# A nanobody against a PqqD family protein: mutations at the binding surface

The surface covered by the binder joins a strand to a helix. On the target, a PqqD family protein from Bacteroidales (possibly one domain of a longer chain), the strand residues R45 to L49 lie beside the loop residues T44 and N50. Next to them are S52 and A53 and a second helix that presents D88, W92, D94, A95, L96 and K98. The surface is therefore mixed: greasy patches, an exposed strand, and charges of both signs.

Target sequence: MVRLDGFLFLKYEIIMRINTKFKLRDIAGETIIVNQGTPEADLTRIISLNTSARLLWNELSDKDFLIEDAAEILMEHYSVSEETAKKDATVWVDALKKCGIISAD

The binder was a nanobody of 119 residues, numbered here sequentially along the chain.

Starting design: QVQLVESGGGLVQAGGSLRLSCGASGTTLSIREMGWYRQASGKQRELVASIVSHFLKIYADSVKGRFTISRDNAKNTVYLQMNSLKPEDTAVYYCKAELTRDGRTADYWGQGTQVTVSS

Backbone model:
């Protein structure tokens, strides 16, 4: 619990999830996000993932996760500092949230 | 000051190709996103393609399979290879860069380069 300016704040972890209606397909040597589900998804954009973005997707799909979970995956597979891993994980999450693919509480 | 310098626009016949480039200067900050937007006469500016860090490439559906975005991070330069050009690709193409400082983002825009595709 954290106090600020004479009233009580509860710190909340932001829990995220990849929406299960999206899946990856490999097309012509690129990994692309596709909507497996309902026609309500109006995809006016094509999103291609590189190797590390694909790794994060594969490790984190079908589960709830925190930014720290994504950063840990990056540190386990690459020689990067915790600071760099958290920055990269945040960028990855933010990009997919803007596209409506990751949801957050 | 951050400056975005675009080049490569011009007049081309339908079916032809152009390569746009955009170099960013005047910053030591990490560029989080670089990309291309276009604005046809009388229309709103729309996304064409962007690269988000080293993770994602995003394309408008209308340019799928015809345009390719790439980035040279060492030069802070983004390229747009435009193949199989159509008259509806005629627009002013703007380079955009998004930088992050202290948890805040700021967008920077180039002055635009005209692409005209004749039938």
């Amino acid at each position: 619990m954290v106090r600020l300016d004479g009233f009580l704040f509860l710190k909340y972890e932001i829990i995220m999830r990849i929406n299960t209606k999206f899946k990856l397909r490999d097309i012509a040597g690129e990994t692309i996000i596709v909507n497996q589900g309902t026609p309500e998804a109006d995809l006016t954009r094509i999103i291609s993932l590189n190797t590390s973005a694909r790794l994060l997707w594969n490790e984190l799909s079908d589960k709830d996760f925190l930014i720290e979970d994504a950063a840990e995956i990056l540190m386990e597979h690459y020689s990067v500092s915790e600071e760099t891993a958290k920055k990269d994980a945040t960028v990855w999450v933010d990009a997919l949230k803007k596209c409506g693919i990751i949801s957050a509480d | 000051q951050v400056q975005l310098v675009e080049s490569g626009g011009g007049l081309v016949q339908a079916g032809g190709s152009l390569r746009l480039s955009c170099g960013a200067s005047g910053t030591t900050l990490s560029i989080r996103e670089m990309g291309w937007y276009r604005q046809a006469s009388g229309k709103q500016r729309e996304l064409v393609a962007s690269i988000v860090s080293h993770f994602l490439k995003i394309y408008a559906d209308s340019v799928k399979g015809r345009f390719t975005i790439s980035r040279d991070n060492a030069k802070n330069t983004v390229y747009l290879q435009m193949n199989s050009l159509k008259p509806e690709d005629t627009a002013v193409y703007y380079c955009k860069a998004e930088l992050t400082r202290d948890g805040r983002t700021a967008d920077y825009w180039g002055q635009g380069t005209q692409v005209t595709v004749s039938s």

In the starting model, binder residues F55, K57, Y59 and D61 exchanged backbone hydrogen bonds with target N50, S48, I46 and T44, a pattern resembling two paired strands. F55 and L56 packed into the greasy patches, while R32 and E98 formed salt bridges with target D94 and K98. The structures and the effects on binding were all computed by a prediction model; they are reasonable guesses, not measurements.

## 1. Candidate R32D/K57Y

Binder R32, in CDR1, formed a salt bridge with target D94 but also sat near the like charge of target K98. K57, in CDR2, shared backbone hydrogen bonds with target S48. In the presence of R32D/K57Y, binding to the target was predicted to be diminished, and the starting design remained the working design. The model gave no dependable placement for either new residue. An acid at position 32 would probably have been repelled by D94, though K57Y may have contributed.

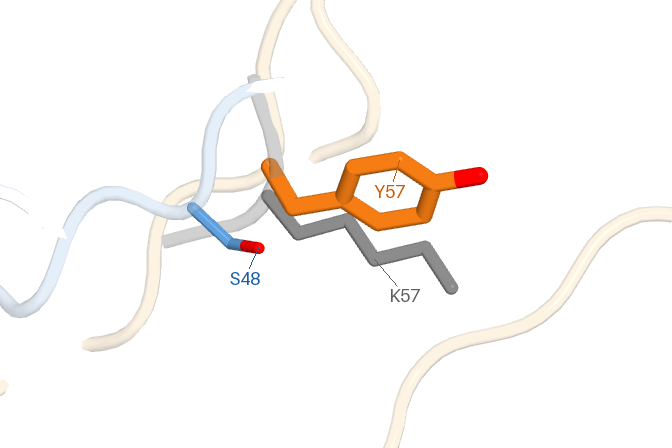
Close-up of K57Y with target S48; the old side chain is gray, the new one orange and the target residue blue. The close-ups each come from a single predicted structure, whose polar contacts are dashed; a bond that most other predictions lack is treated as absent in the text.

## 2. Candidate S53T/K57D

Binder S53, in CDR2, made only light contact with target V91, and K57 again paired with target S48 through its backbone. Predicted affinity annotation (S53T/K57D): decline from the working design, which was kept. The new interface could not be placed reliably. Because the K57 contact ran through the backbone, the contacts did not explain the loss.

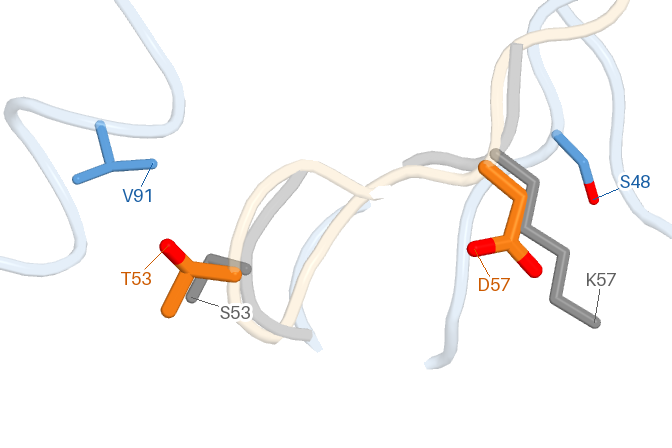
Close-up of K57D and S53T with target S48 and V91.

## 3. Candidate R32F

This single mutation replaced R32, with its salt bridge to target D94 and its like charge close to target K98. R32F was predicted to leave the nanobody a far stronger binder, and it was carried forward. F32 packed on target D94, A95 and K98. Elsewhere, binder V52 reached K98 and binder K64 gained a salt bridge with target E30. An uncharged aromatic ring probably suited this spot by covering A95 without repelling K98.

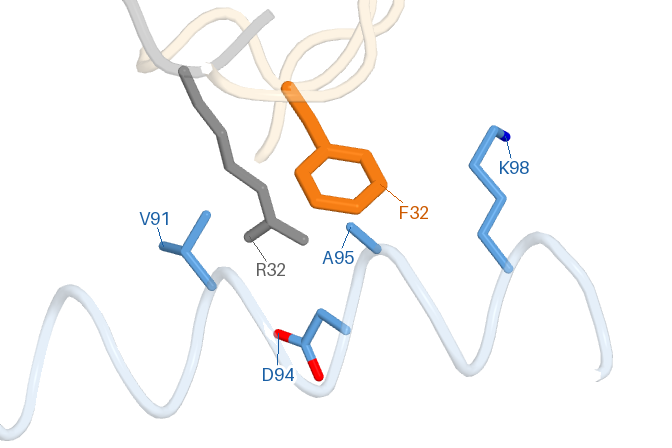
Close-up of R32F with target V91, D94, A95 and K98.

## 4. Candidate S53N/F55R/L56N/I58E

All four mutations fell in CDR2. S53 lightly touched target V91 and A95; F55 packed on S52, A53, D88, V91 and W92; L56 on I47, L49, A95 and L96; and I58 on R45 and I47. The S53N/F55R/L56N/I58E variant, set against the working design, was predicted to be a far weaker binder of the target, and was set aside. No trustworthy contacts remained to compare. Putting charged and polar groups where greasy ones had packed was the likely cost, shared among the mutations.

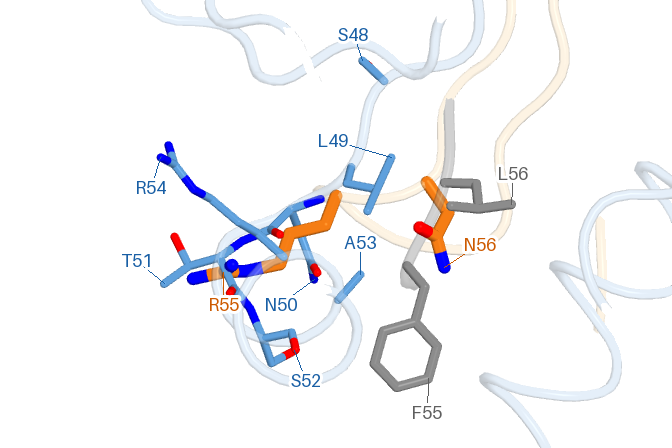
Close-up of F55R and L56N, laid onto the earlier design's pose, with target S48, L49, N50, T51, S52, A53 and R54.

## 5. Candidate L56V

L56 filled a greasy patch formed by target I47, L49, A95 and L96. With L56V, this binder was predicted to grip the target far worse, so L56 was retained. The modelled arrangement became unreliable. Valine is smaller than leucine and may have filled the patch less completely.

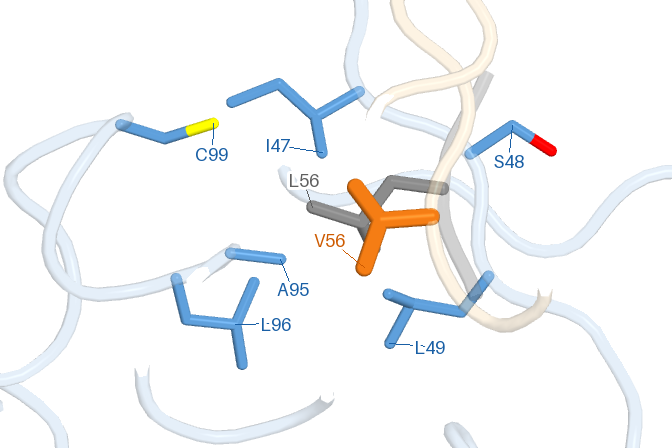
Close-up of L56V with target I47, S48, L49, A95, L96 and C99.

## 6. Candidate K57M

K57 met target S48 through backbone hydrogen bonds. In the presence of K57M, binding to the target was predicted to be greatly diminished, and K57 stayed in the working design. M57 had no well-defined position in the model. The lost side chain had no listed contact of its own, so the size of the fall went unexplained.

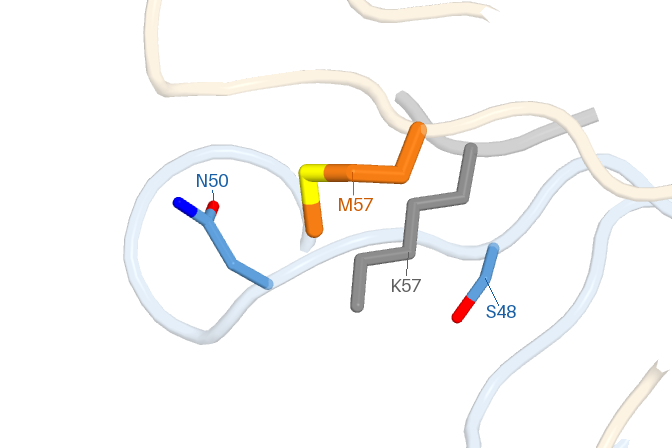
Close-up of K57M with target S48 and N50.

## 7. Candidate F55M/T100R

F55 paired with target N50 through the backbone and packed on S52, A53, D88, V91 and W92. T100, in CDR3, had no steady contact with the target. Predicted affinity annotation (F55M/T100R): large decline from the working design, which stood. Neither replacement could be placed with confidence, and the pair did not show which mutation was responsible.

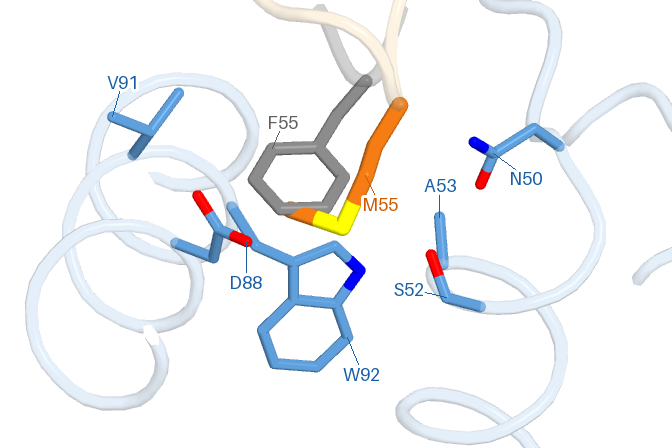
Close-up of F55M with target N50, S52, A53, D88, V91 and W92.

## 8. Candidate V52I/L56V/K57M/Y59D

Here four CDR2 residues changed together. V52 packed on target A95 and K98, L56 on I47, L49, A95 and L96, while K57 and Y59 paired through their backbones with S48 and I46. V52I/L56V/K57M/Y59D was predicted to leave the nanobody a stronger binder, and became the working design. I52 kept the contacts of V52, both backbone pairings survived, and V56 touched its patch only lightly. Binder L47 also packed on target R45. L56V and K57M had each failed alone, so V52I, Y59D or the combination presumably compensated; the larger I52 may have helped fill the greasy surface.

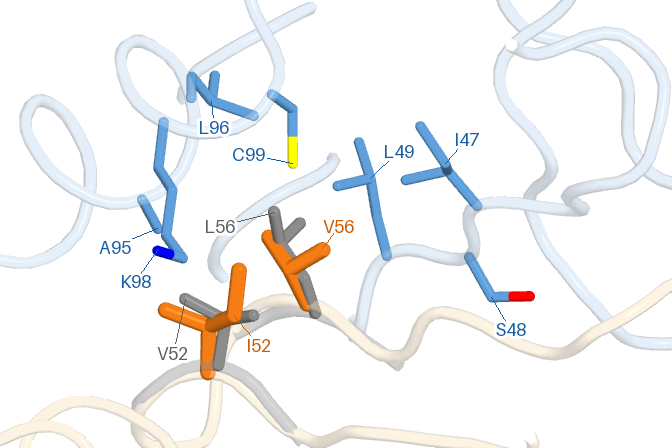
Close-up of L56V and V52I with target I47, S48, L49, A95, L96, K98 and C99.

## 9. Candidate S53A/H54V/F55A/I58D

S53 lightly touched target V91, and H54 gave a backbone hydrogen bond to N50. F55 paired with N50 and packed on A53, D88, V91 and W92; I58 packed on R45 and I47. The S53A/H54V/F55A/I58D variant, set against the working design, was predicted to be a far weaker binder of the target, and was dropped. Its contacts could not be read reliably. Alanine offers far less surface than phenylalanine, which may have been part of the loss.

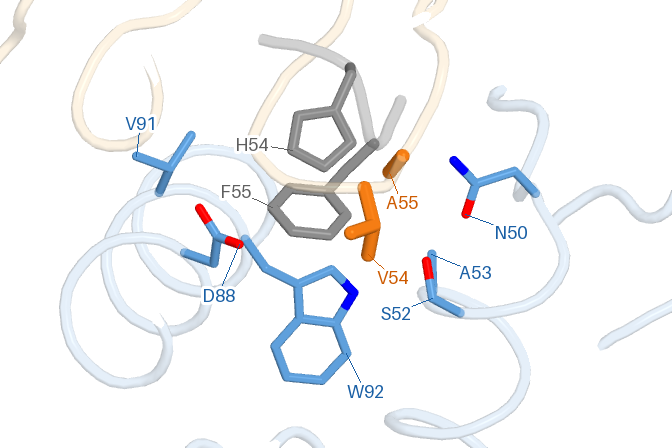
Close-up of F55A and H54V with target N50, S52, A53, D88, V91 and W92.

## 10. Candidate F55M

F55 was changed alone, from the same pairing with target N50 and the same packing on A53, D88, V91 and W92. With F55M, this binder was predicted to grip the target far worse, and F55 was kept. This time the local contacts were visible: M55 held the N50 pairing and packed on N50, S52, A53, D88 and W92. H54 gained a hydrogen bond to D88 and V56 packed on A95, but F32 lost its packing on D94 and A95. That loss may explain the decline.

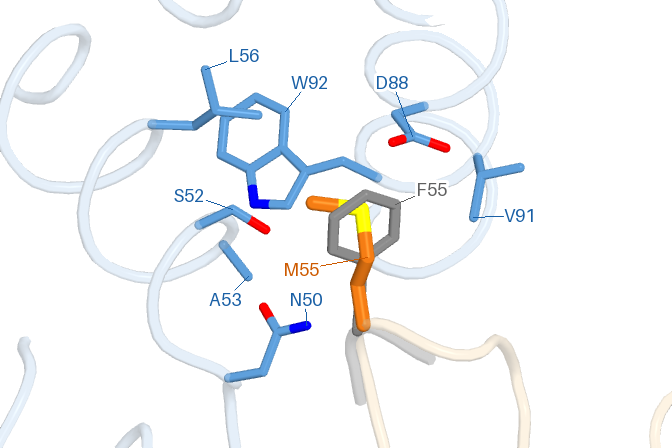
Close-up of F55M with target N50, S52, A53, L56, D88, V91 and W92.

## 11. Candidate S53G/E98R

S53 brushed target V91, and binder E98, in CDR3, formed a salt bridge with target K98. In the presence of S53G/E98R, binding to the target was predicted to be greatly diminished, leaving the working design in place. No firm interface was recovered. Arginine facing K98 would replace attraction with repulsion, a likely cause, although S53G was not tested separately.

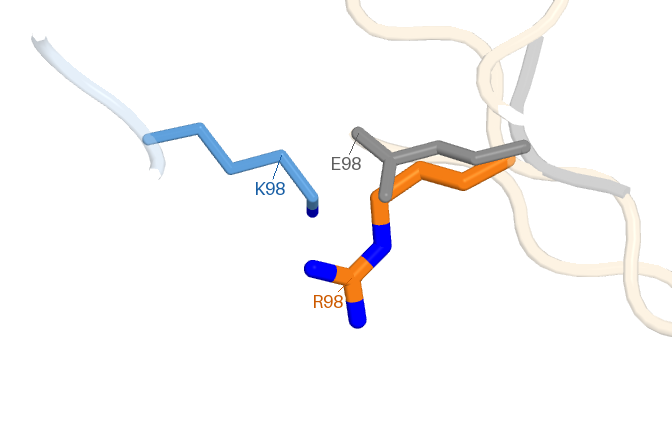
Close-up of E98R, laid onto the earlier design's pose, with target K98.

## 12. Candidate I52M/H54Q

I52 packed on target A95 and K98, and H54 held N50 through a backbone hydrogen bond. Predicted affinity annotation (I52M/H54Q): large decline from the working design, which was retained. The contacts of M52 and Q54 remained uncertain. Both replacements were moderate in size and uncharged, and the contacts did not explain so large a loss.

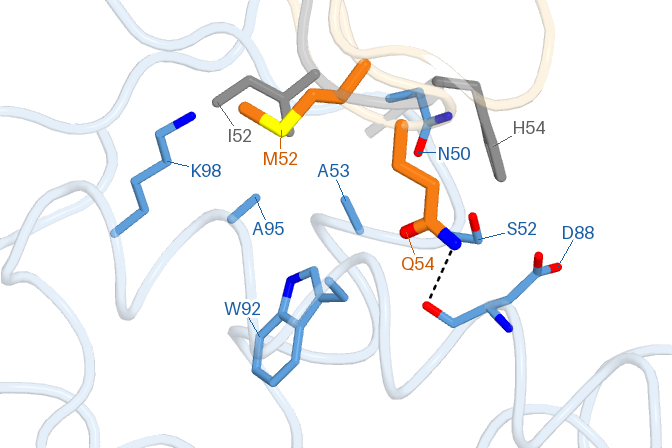
Close-up of I52M and H54Q with target N50, S52, A53, D88, W92, A95 and K98.

## 13. Candidate I52P/D59T

I52 again covered target A95 and K98, while D59 paired with I46 through its backbone. I52P/D59T was predicted to leave the nanobody a far weaker binder, and neither mutation was adopted. The model offered no secure view of the altered interface. Proline's rigidity may have disturbed CDR2, though D59T could have shared in the effect.

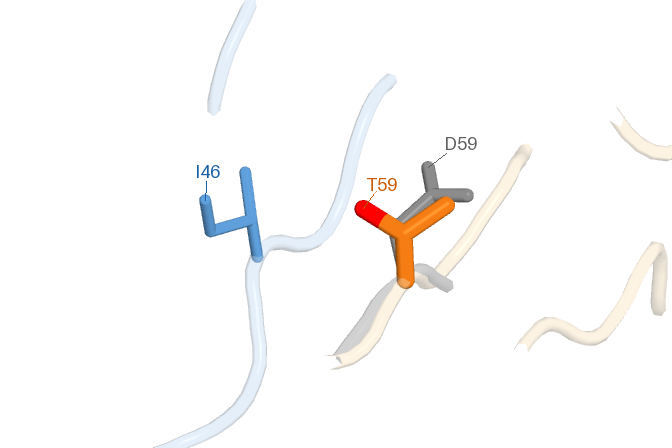
Close-up of D59T, laid onto the earlier design's pose, with target I46.

## 14. Candidate F32L/H54T/F55L/I58Y

F32 packed on target D94, A95 and K98; H54 bonded to N50 through its backbone; F55 paired with N50 and packed on A53, D88, V91 and W92; I58 packed on R45 and I47. The F32L/H54T/F55L/I58Y variant, set against the working design, was predicted to be a far weaker binder of the target, and went no further. Its new contacts were not resolved. Loss of the aromatic ring at position 32 may have contributed, but the four effects could not be separated.

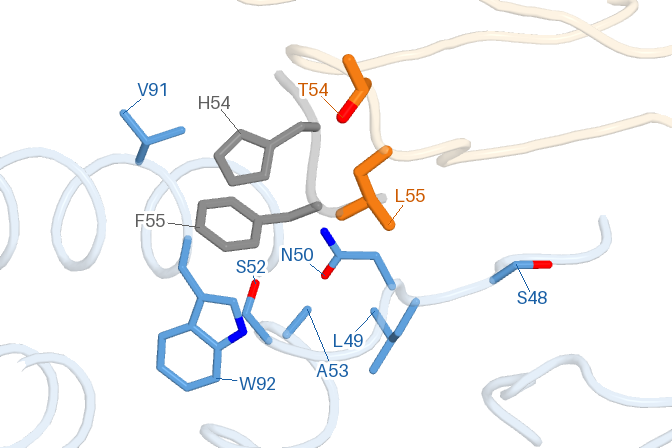
Close-up of F55L and H54T, laid onto the earlier design's pose, with target S48, L49, N50, S52, A53, V91 and W92.

## 15. Candidate E33L/F55Y/M57Q/D59G

E33, in CDR1, packed on target K98 and formed a salt bridge with it. F55 paired with N50 and packed on A53, D88, V91 and W92, while M57 and D59 paired through their backbones with S48 and I46. With E33L/F55Y/M57Q/D59G, this binder was predicted to grip the target far worse, and the working design was unchanged. The replacements had no settled positions. Leucine cannot supply the negative charge that E33 offered K98, which was probably one of several costs.

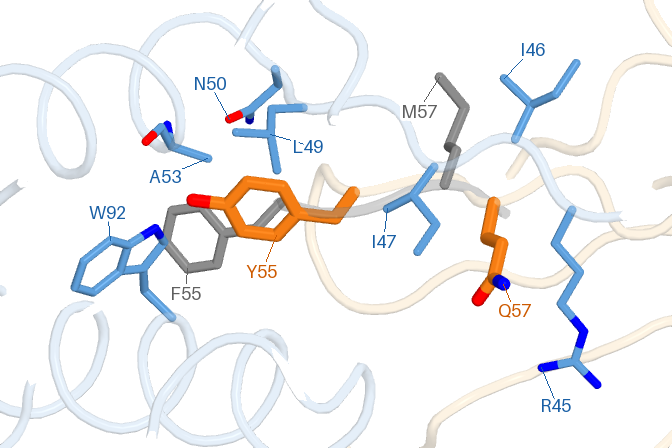
Close-up of F55Y and M57Q, laid onto the earlier design's pose, with target R45, I46, I47, L49, N50, A53 and W92.

## 16. Candidate F32Y/S53N/D59E/E98Y

F32 packed on target D94, A95 and K98, S53 lightly touched V91, D59 paired with I46 through its backbone, and binder E98 formed a salt bridge with target K98. In the presence of F32Y/S53N/D59E/E98Y, binding to the target was predicted to be greatly diminished, and the candidate was discarded. The modelled contacts were too uncertain to interpret. Removing the acid opposite K98 was a plausible contributor.

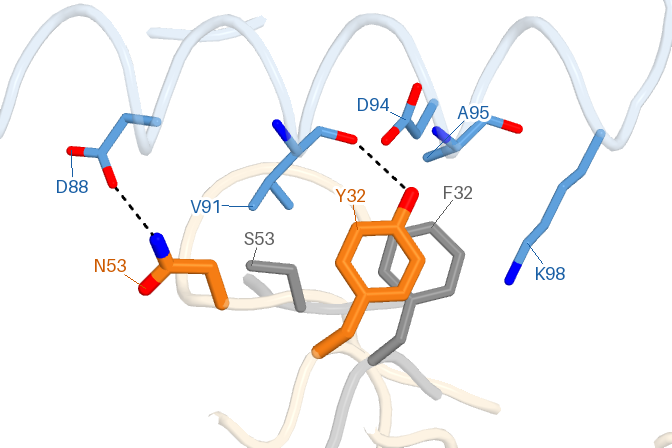
Close-up of F32Y and S53N with target D88, V91, D94, A95 and K98.

## 17. Candidate H54N/F55M

H54 gave its backbone hydrogen bond to target N50; F55 paired with N50 and packed on A53, D88, V91 and W92. Predicted affinity annotation (H54N/F55M): improvement over the working design, which this candidate replaced. N54 and M55 both kept their backbone bonds to N50, and M55 packed on D88 and W92. V56 now packed on A95, M57 on S48 and I58 on C99. F55M had failed beside H54, so N54 apparently made methionine acceptable, perhaps through this wider packing; H54N alone was not tested.

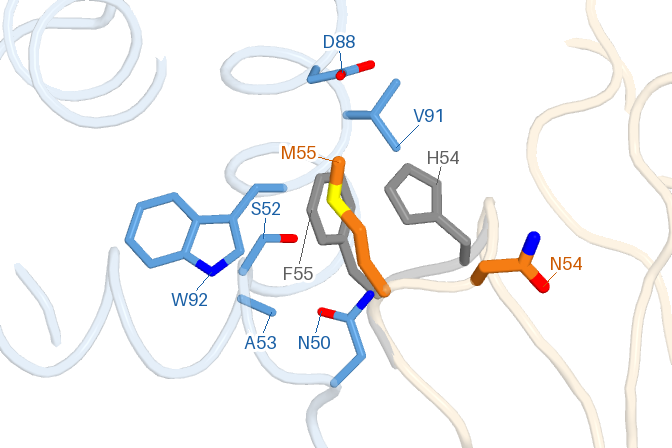
Close-up of F55M and H54N with target N50, S52, A53, D88, V91 and W92.

## 18. Candidate D59Y/D102Y

D59 paired with target I46 through its backbone, and D102, in CDR3, had no steady contact. D59Y/D102Y was predicted to leave the nanobody a far weaker binder, so both aspartates stayed. No reliable pose supported a comparison. Y59 had been present in the starting design, and the contacts did not show whether its return, D102Y or the two together caused the loss.

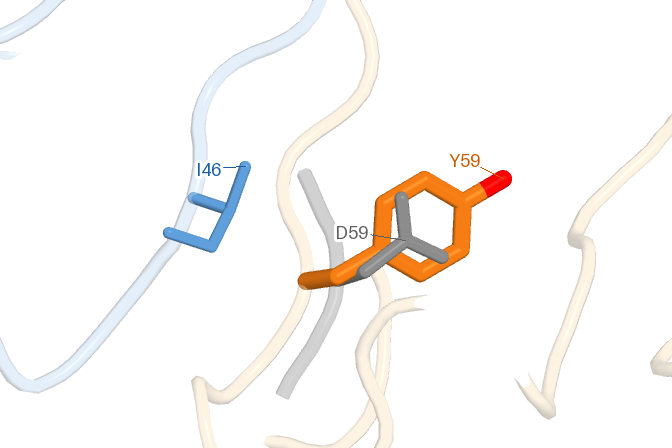
Close-up of D59Y with target I46.

## 19. Candidate T100R

T100 made no steady contact with the target. The T100R variant, set against the working design, was predicted to be an equivalent binder of the target, and T100 was retained. R100 only grazed target D94 and K98. Attraction to the first and repulsion from the second may have roughly cancelled.

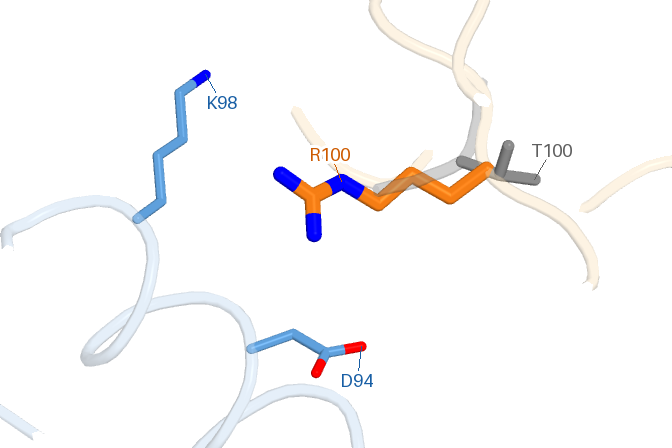
Close-up of T100R with target D94 and K98.

## The final design

The best design overall was the H54N/F55M candidate. It differed from the start by R32F, V52I, H54N, F55M, L56V, K57M and Y59D, and was predicted to bind far better.

Final design: QVQLVESGGGLVQAGGSLRLSCGASGTTLSIFEMGWYRQASGKQRELVASIISNMVMIDADSVKGRFTISRDNAKNTVYLQMNSLKPEDTAVYYCKAELTRDGRTADYWGQGTQVTVSS

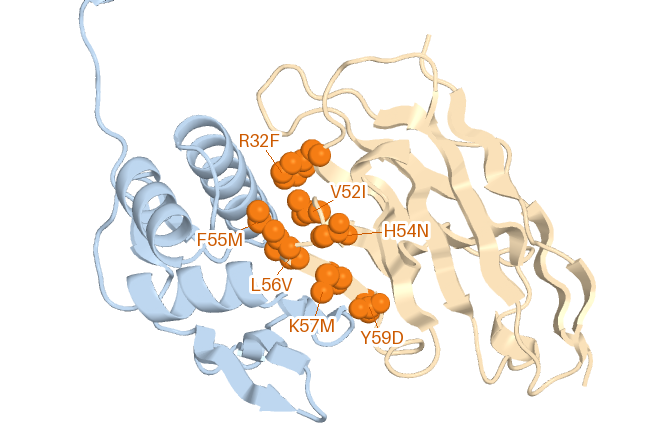
The whole final complex, with the target pale blue, the binder pale orange, and the side chains that differ from the start shown as orange spheres.

## What this target wants from a binder

The predictions favored a backbone framework along the target strand, with binder positions 55, 57, 59 and 61 pairing with N50, S48, I46 and T44. Side chains at these positions still mattered, even where only the backbone made the listed contact.

Beside the helix, position 32 favored phenylalanine over arginine; aspartate, leucine and tyrosine appeared only in losing combinations. Acids at binder positions 33 and 98 suited target K98, and mutations that removed or reversed those charges are best avoided, although each was tested alongside others.

The greasy patches favored uncharged side chains: isoleucine at 52 and 58, and valine at 56 in the final setting. Polar or charged replacements at 56 and 58 occurred only in losing groups. Position 55 needed a substantial greasy side chain, with methionine favored only beside N54.

Context deserves as much attention as chemistry. L56V, K57M and F55M each failed alone yet belonged to favored combinations, so a single failure need not exclude a residue. Position 100 appeared tolerant of arginine, and offered little predicted gain.